Engineer: How does a small protein cover greasy helical surfaces edged with charges while also satisfying the backbone hydrogen bonds of an exposed strand? That is the problem posed by prophage minor tail protein Z (GPZ) from Anaerotruncus colihominis.

The target is: MSSKTIKMQIRSYRKLIGDLRAIDERTAKAIKATVKDIKARAPSWISKAVVGVYNINKSEVTPASSSARRPQKKAASVRVSGETIDSIAITYMGRRLTPTHFDMKPKQRPWRSTKDERGRTVKRAKPYTVTAEIKGQRKGLGADVFLASSKGTGEIPFQRIGSGRTPIKAIKTLSVPQMLKNVQVEETIQGKLNEGLEERFNHHMSRQLGINIK

The starting minibinder is: MRRFRRGRDVVVFPVRLSPALLLIFLVTIFPFRGRPNSRLLPRVLRRIRRILRMTEREFRELIRIMRRAPRDFGRFFRELKRFMRRVLRRQRR

Analyst: All structures and effects of edits here are inferred from computational predictions, not measured. Initially, the binder's strand pairs with the target's, while its first and fourth helices lean on a target helix. Each candidate edits the template, meaning the best binder so far.

Engineer: What comes of proline 19 to isoleucine with arginine 71 to histidine?

Analyst: Predicted binding is reduced. Neither original residue, in binder helices one and three, steadily touches the target, and the candidate cannot be placed reliably, so contacts don't explain the loss.

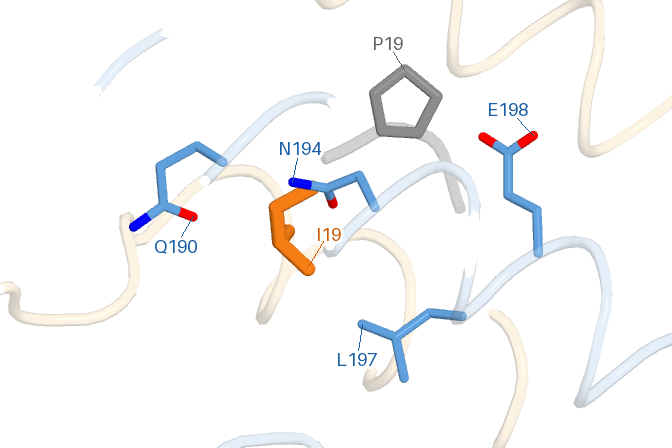
Proline 19 to isoleucine is overlaid on the template's pose near target Asn194 and Leu197, with the old side chain gray, the new orange and target residues blue. Each close-up shows one of several predicted models, with close polar atoms joined by dashes; the text goes by what most predictions agree on, which may be fewer bonds.

Engineer: And arginine 6 to glutamate, valine 12 to leucine and phenylalanine 73 to methionine?

Analyst: This candidate underperforms in silico, with no dependable pose. In the template's fourth helix, Phe73 rests against target Met205 and Leu209. A flexible methionine may replace that ring poorly, though either other edit could be responsible.

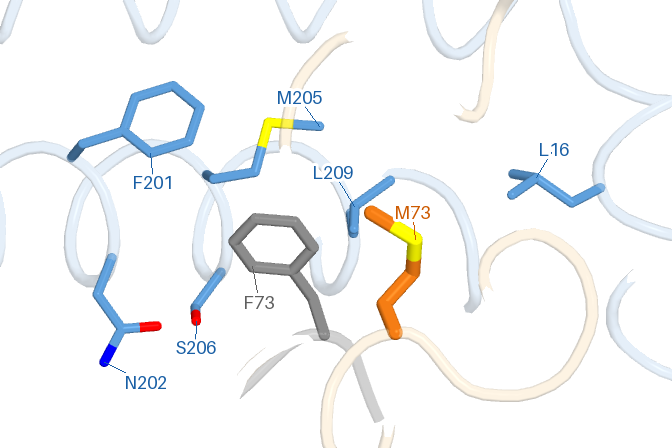
Phenylalanine 73 to methionine is overlaid on the template's pose beside target Met205 and Leu209.

Engineer: How about leucine 21 to tryptophan with arginine 68 to histidine?

Analyst: Predicted binding is unchanged, so the template stays. Binder Leu21, in helix one, touches target Leu197; in a shifted pose, tryptophan also reaches target Ile85, Glu198 and Phe201. The extra contact brings no evident benefit. Binder position 68 remains unengaged.

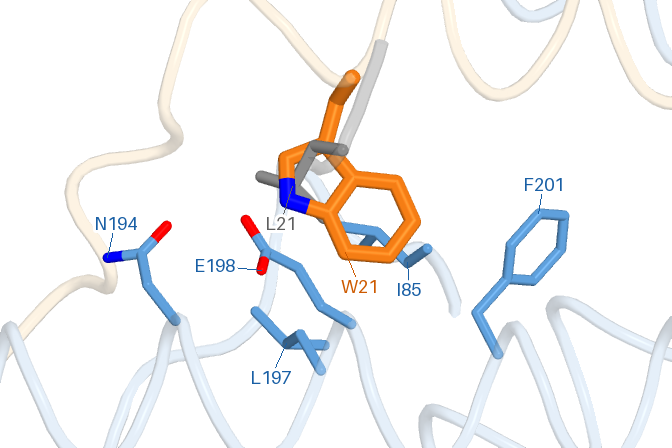
Leucine 21 to tryptophan appears in the new pose with target Ile85, Leu197 and Phe201.

Engineer: Valine 15 to serine with threonine 28 to leucine?

Analyst: The pair is expected to reduce affinity, and its placement is uncertain. The binder's loop residue Val15 lies against target Ile88 and Leu193, which plausibly disfavor a small polar serine. Binder Thr28 only grazes the target, but its edit may contribute.

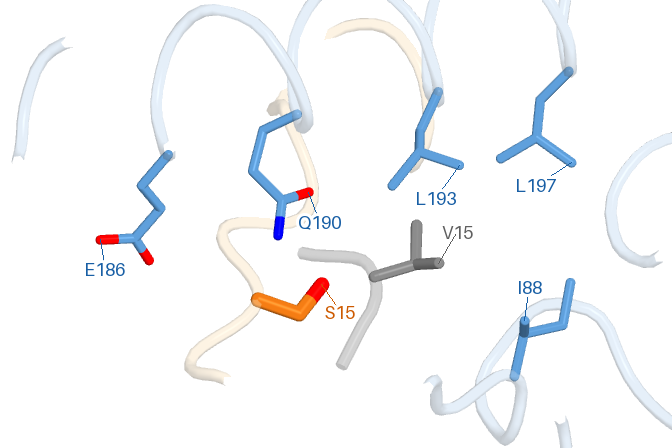
Valine 15 to serine is overlaid on the template's pose near target Ile88 and Leu193.

Engineer: What about arginine 16 to leucine, serine 18 to histidine and alanine 69 to threonine?

Analyst: Predicted affinity is similar. The binder loop loses Arg16's salt bridge to target Glu186, while its His18 hydrogen-bonds to target Tyr13 as the pose moves. These may offset each other. Binder position 69 makes no lasting contact.

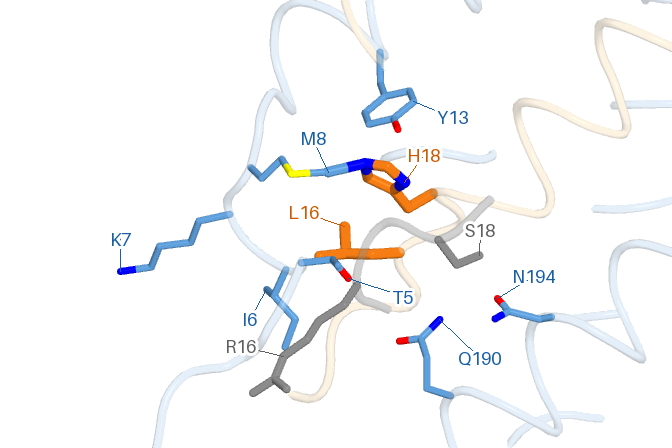
Arginine 16 to leucine and serine 18 to histidine appear with target Ile6, Tyr13 and Gln190.

Engineer: And valine 10 to glutamate with phenylalanine 13 to valine?

Analyst: Predicted binding is improved, and both strand edits enter the template. Binder Glu10 keeps the contact with target Met93 and adds Thr91. Binder Val13 retains the backbone hydrogen bond to target Ile90, but trades the ring's contacts along target Glu186 to Leu193 for Ile46. A compact, strand-favoring valine may seat better in the shifted pose, although neither edit is tested alone.

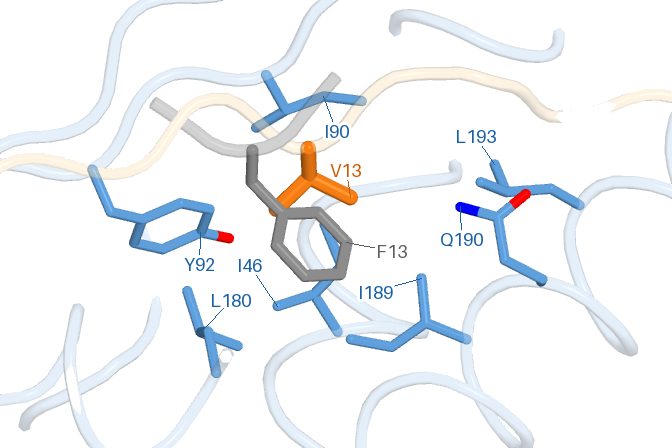
Phenylalanine 13 to valine is shown among target Ile46, Ile90 and Leu193.

Engineer: Valine 15 to isoleucine with phenylalanine 30 to asparagine?

Analyst: They leave predicted binding unchanged. Binder Ile15 keeps target Ile88 and Leu193 and adds Leu197, while the helix-one edit gives up target Leu20. A slightly larger branched hydrophobe seems tolerated at 15.

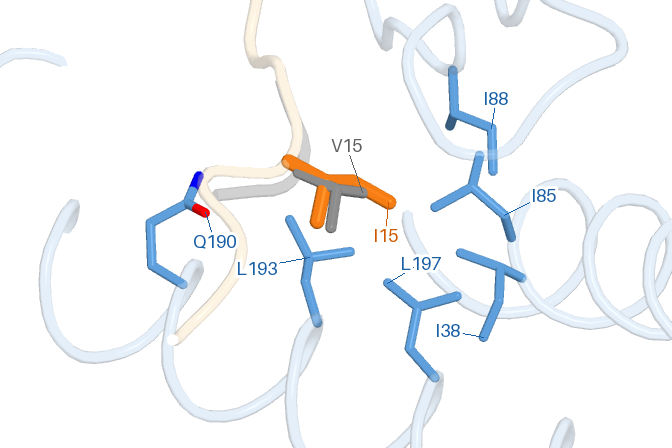
Valine 15 to isoleucine appears beside target Ile88, Leu193 and Leu197.

Engineer: What follows from valine 13 to serine, phenylalanine 25 to isoleucine and alanine 69 to glutamate?

Analyst: Predicted affinity is lower, and no trustworthy pose emerges. Binder Val13 occupies a nonpolar site, and its helix-one Phe25 meets target Ile85, Leu197 and Phe201. Weakening either hydrophobic patch could explain this; binder Ala69 has no stable contact to lose.

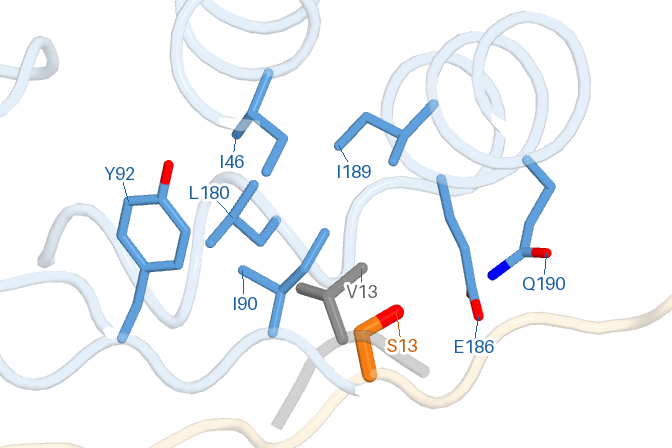
Valine 13 to serine is shown near target Ile46, Ile90 and Tyr92.

Engineer: Leucine 22 to threonine, leucine 23 to phenylalanine and leucine 26 to alanine?

Analyst: The candidate matches the template in silico. Helix one loses Leu22's and Leu26's contacts with target Ile10, Tyr13, Leu16 and Ile17, and binder position 23 stays unengaged. That packing appears dispensable, or the shifted pose compensates.

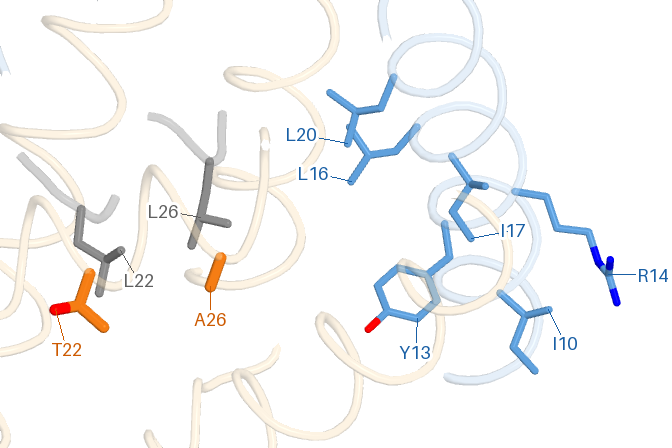
Leucine 22 to threonine and leucine 26 to alanine appear with target Ile10, Tyr13 and Ile17.

Engineer: How about valine 15 to tryptophan with phenylalanine 73 to threonine?

Analyst: By the model, it is less likely to bind, and its position is unresolved. Tryptophan may crowd target Ile88 and Leu193, while threonine probably cannot span binder Phe73's patch, which now includes target Met205 and Ile211. Either could account for the loss.

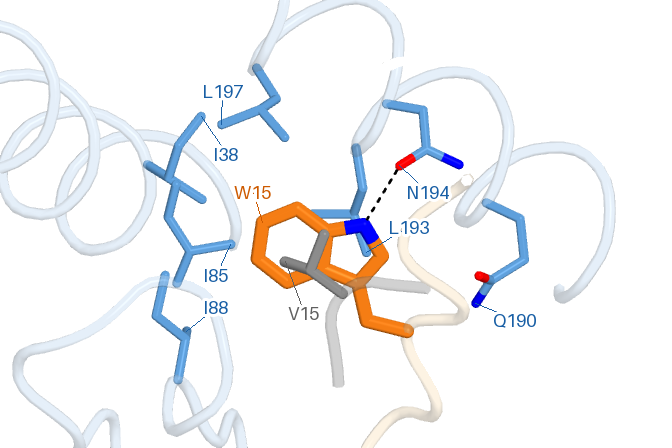
Valine 15 to tryptophan is shown among target Ile88, Leu193 and Leu197.

Engineer: And valine 11 to alanine with phenylalanine 32 to glycine?

Analyst: Expected affinity holds level. On the binder strand, Ala11 loses target Lys181 but keeps Pro177, Leu180 and the backbone bond to Tyr92, which may suffice. Removing the binder's loop ring at 32 forfeits target Met205 and Leu209 without evident net cost.

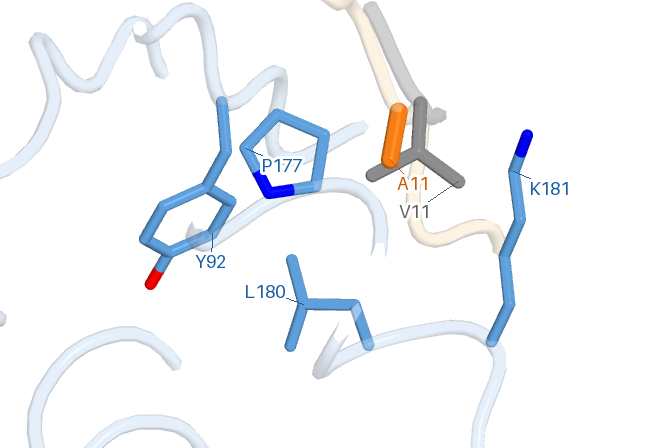
Valine 11 to alanine appears beside target Tyr92, Pro177, Leu180 and Lys181.

Engineer: Glycine 7 to arginine with arginine 47 to leucine?

Analyst: Predicted binding is unchanged. Binder loop position 7 only brushes the target either way. In helix two, binder position 47 goes from skimming target Ser12 to resting on Tyr13, while binder Phe30 loses target Leu20, perhaps an even trade.

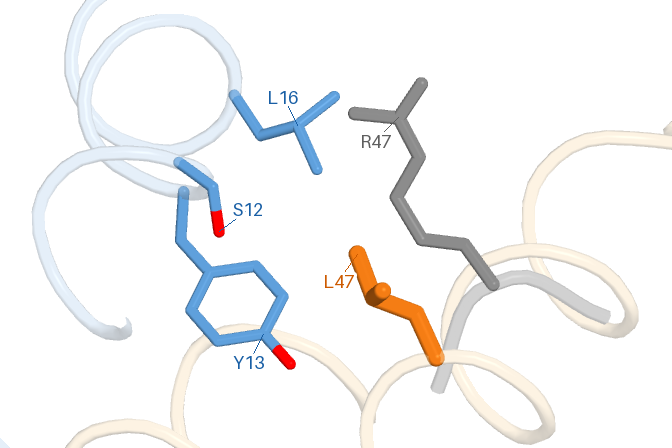
Arginine 47 to leucine is shown with target Ser12, Tyr13 and Leu16.

Engineer: What about proline 14 to arginine, leucine 17 to asparagine and lysine 81 to arginine?

Analyst: This candidate outperforms in silico and becomes the template. As the pose shifts, binder loop position 17 leaves target Ile85 for Ser3 and Ile6. Binder Arg14 keeps the backbone bond to target Gln190, and binder Arg81 preserves the salt bridge to target Glu198. Replacing proline and leucine may let the loop resettle, but the credit cannot be divided.

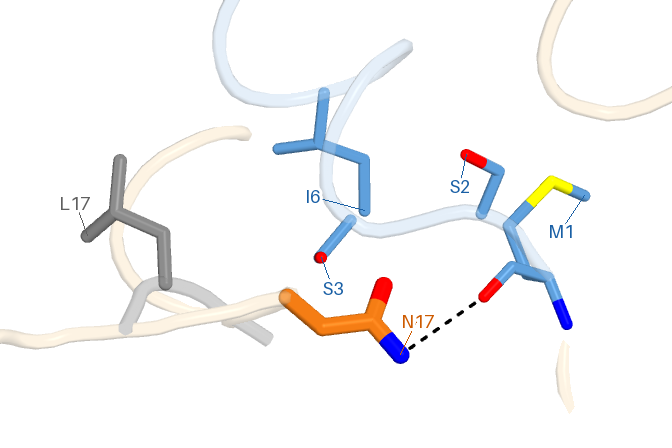
Leucine 17 to asparagine appears in the new pose near target Ser3 and Ile6.

Engineer: Arginine 3 to histidine with arginine 81 to valine?

Analyst: Predicted affinity is much higher, and both edits carry forward. In helix four, binder position 81 exchanges its salt bridge to target Glu198 for nonpolar contact with Ile213. Exposed salt bridges often contribute little, so covering a hydrophobe may be worth more. Binder Phe25 and Phe32 also gain target Leu16 and Leu20, respectively. Binder position 3 has no steady contact before or after, yet its edit may matter.

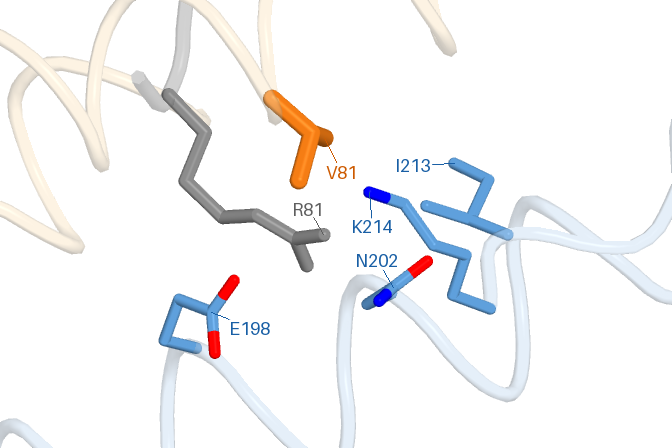
Arginine 81 to valine is shown with target Glu198 and Ile213.

Engineer: And arginine 8 to glycine, valine 11 to alanine and arginine 33 to serine?

Analyst: Modelled binding is about the same. Binder loop position 8 loosens its contact with target Gly94, and binder position 33 remains unengaged. The binder's Ala11 again preserves strand pairing, which may matter more than these side chains.

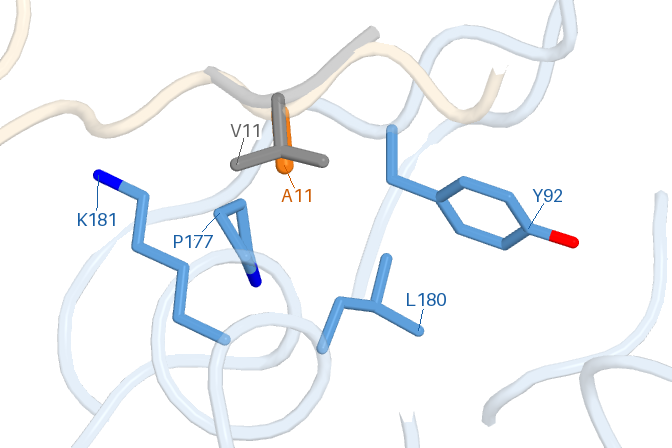
Valine 11 to alanine appears near target Tyr92 and Pro177.

Engineer: Valine 11 to alanine with arginine 47 to glutamate?

Analyst: No clear change in affinity is expected. Binder Ala11 behaves as before, and binder Glu47 settles against target Met8, which arginine only grazes. That position seems indifferent to charge.

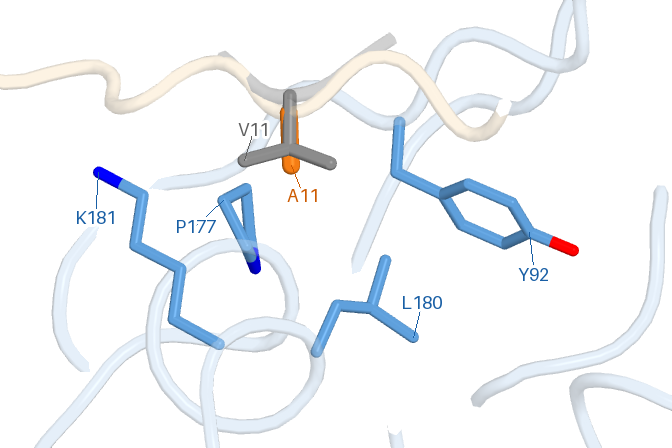
Valine 11 to alanine is shown beside target Leu180 and Lys181.

Engineer: How about arginine 5 to asparagine with arginine 50 to glutamate?

Analyst: Predicted binding is unchanged. These binder positions, in the opening loop and helix two, make no persistent target contact with old or new side chains.

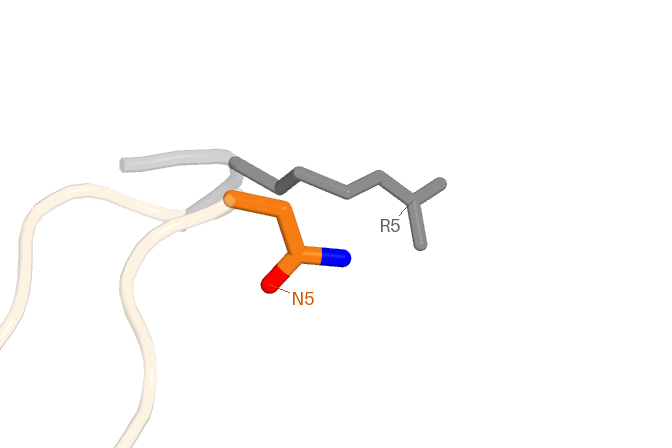
Arginine 5 to asparagine is shown, with no target residue close enough to draw.

Engineer: Which design is best overall?

Analyst: It combines arginine 3 to histidine, valine 10 to glutamate, phenylalanine 13 to valine, proline 14 to arginine, leucine 17 to asparagine and lysine 81 to valine. Its predicted binding is greatly improved over the start, with a confidently modelled interface.

Its sequence is: MRHFRRGRDEVVVRVRNSPALLLIFLVTIFPFRGRPNSRLLPRVLRRIRRILRMTEREFRELIRIMRRAPRDFGRFFRELVRFMRRVLRRQRR

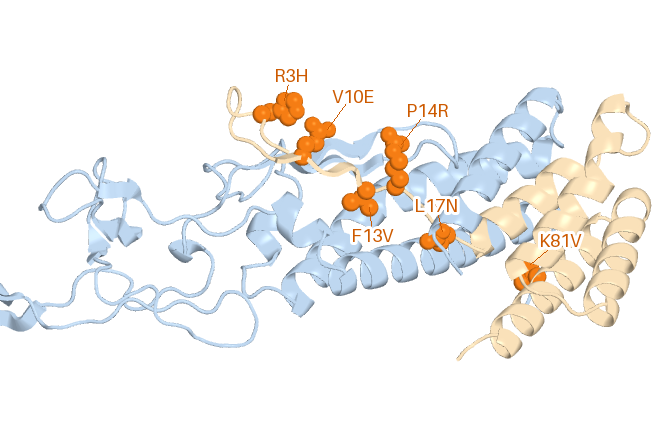
The final complex shows the target pale blue, the binder pale orange and side chains differing from the start as orange spheres.

Engineer: So what does this target want from a binder?

Analyst: The predictions favor a binder strand whose positions 9, 11 and 13 pair through the backbone with target Gly94, Tyr92 and Ile90. They favor a compact hydrophobe at binder 13 alongside glutamate at 10, and accept valine or alanine at 11. The favored binder loop has valine or isoleucine at 15, with arginine at 14 and asparagine at 17. Helix one supplies broad nonpolar cover, while helix four does best with phenylalanine at 73 and valine at 81, facing target Leu209 and Ile213, respectively.

They argue against serine at binder 13 or 15, tryptophan at 15, losing the ring at 73, and isoleucine at 19 paired with histidine at 71. Because every candidate combines edits, each single-position preference remains an inference.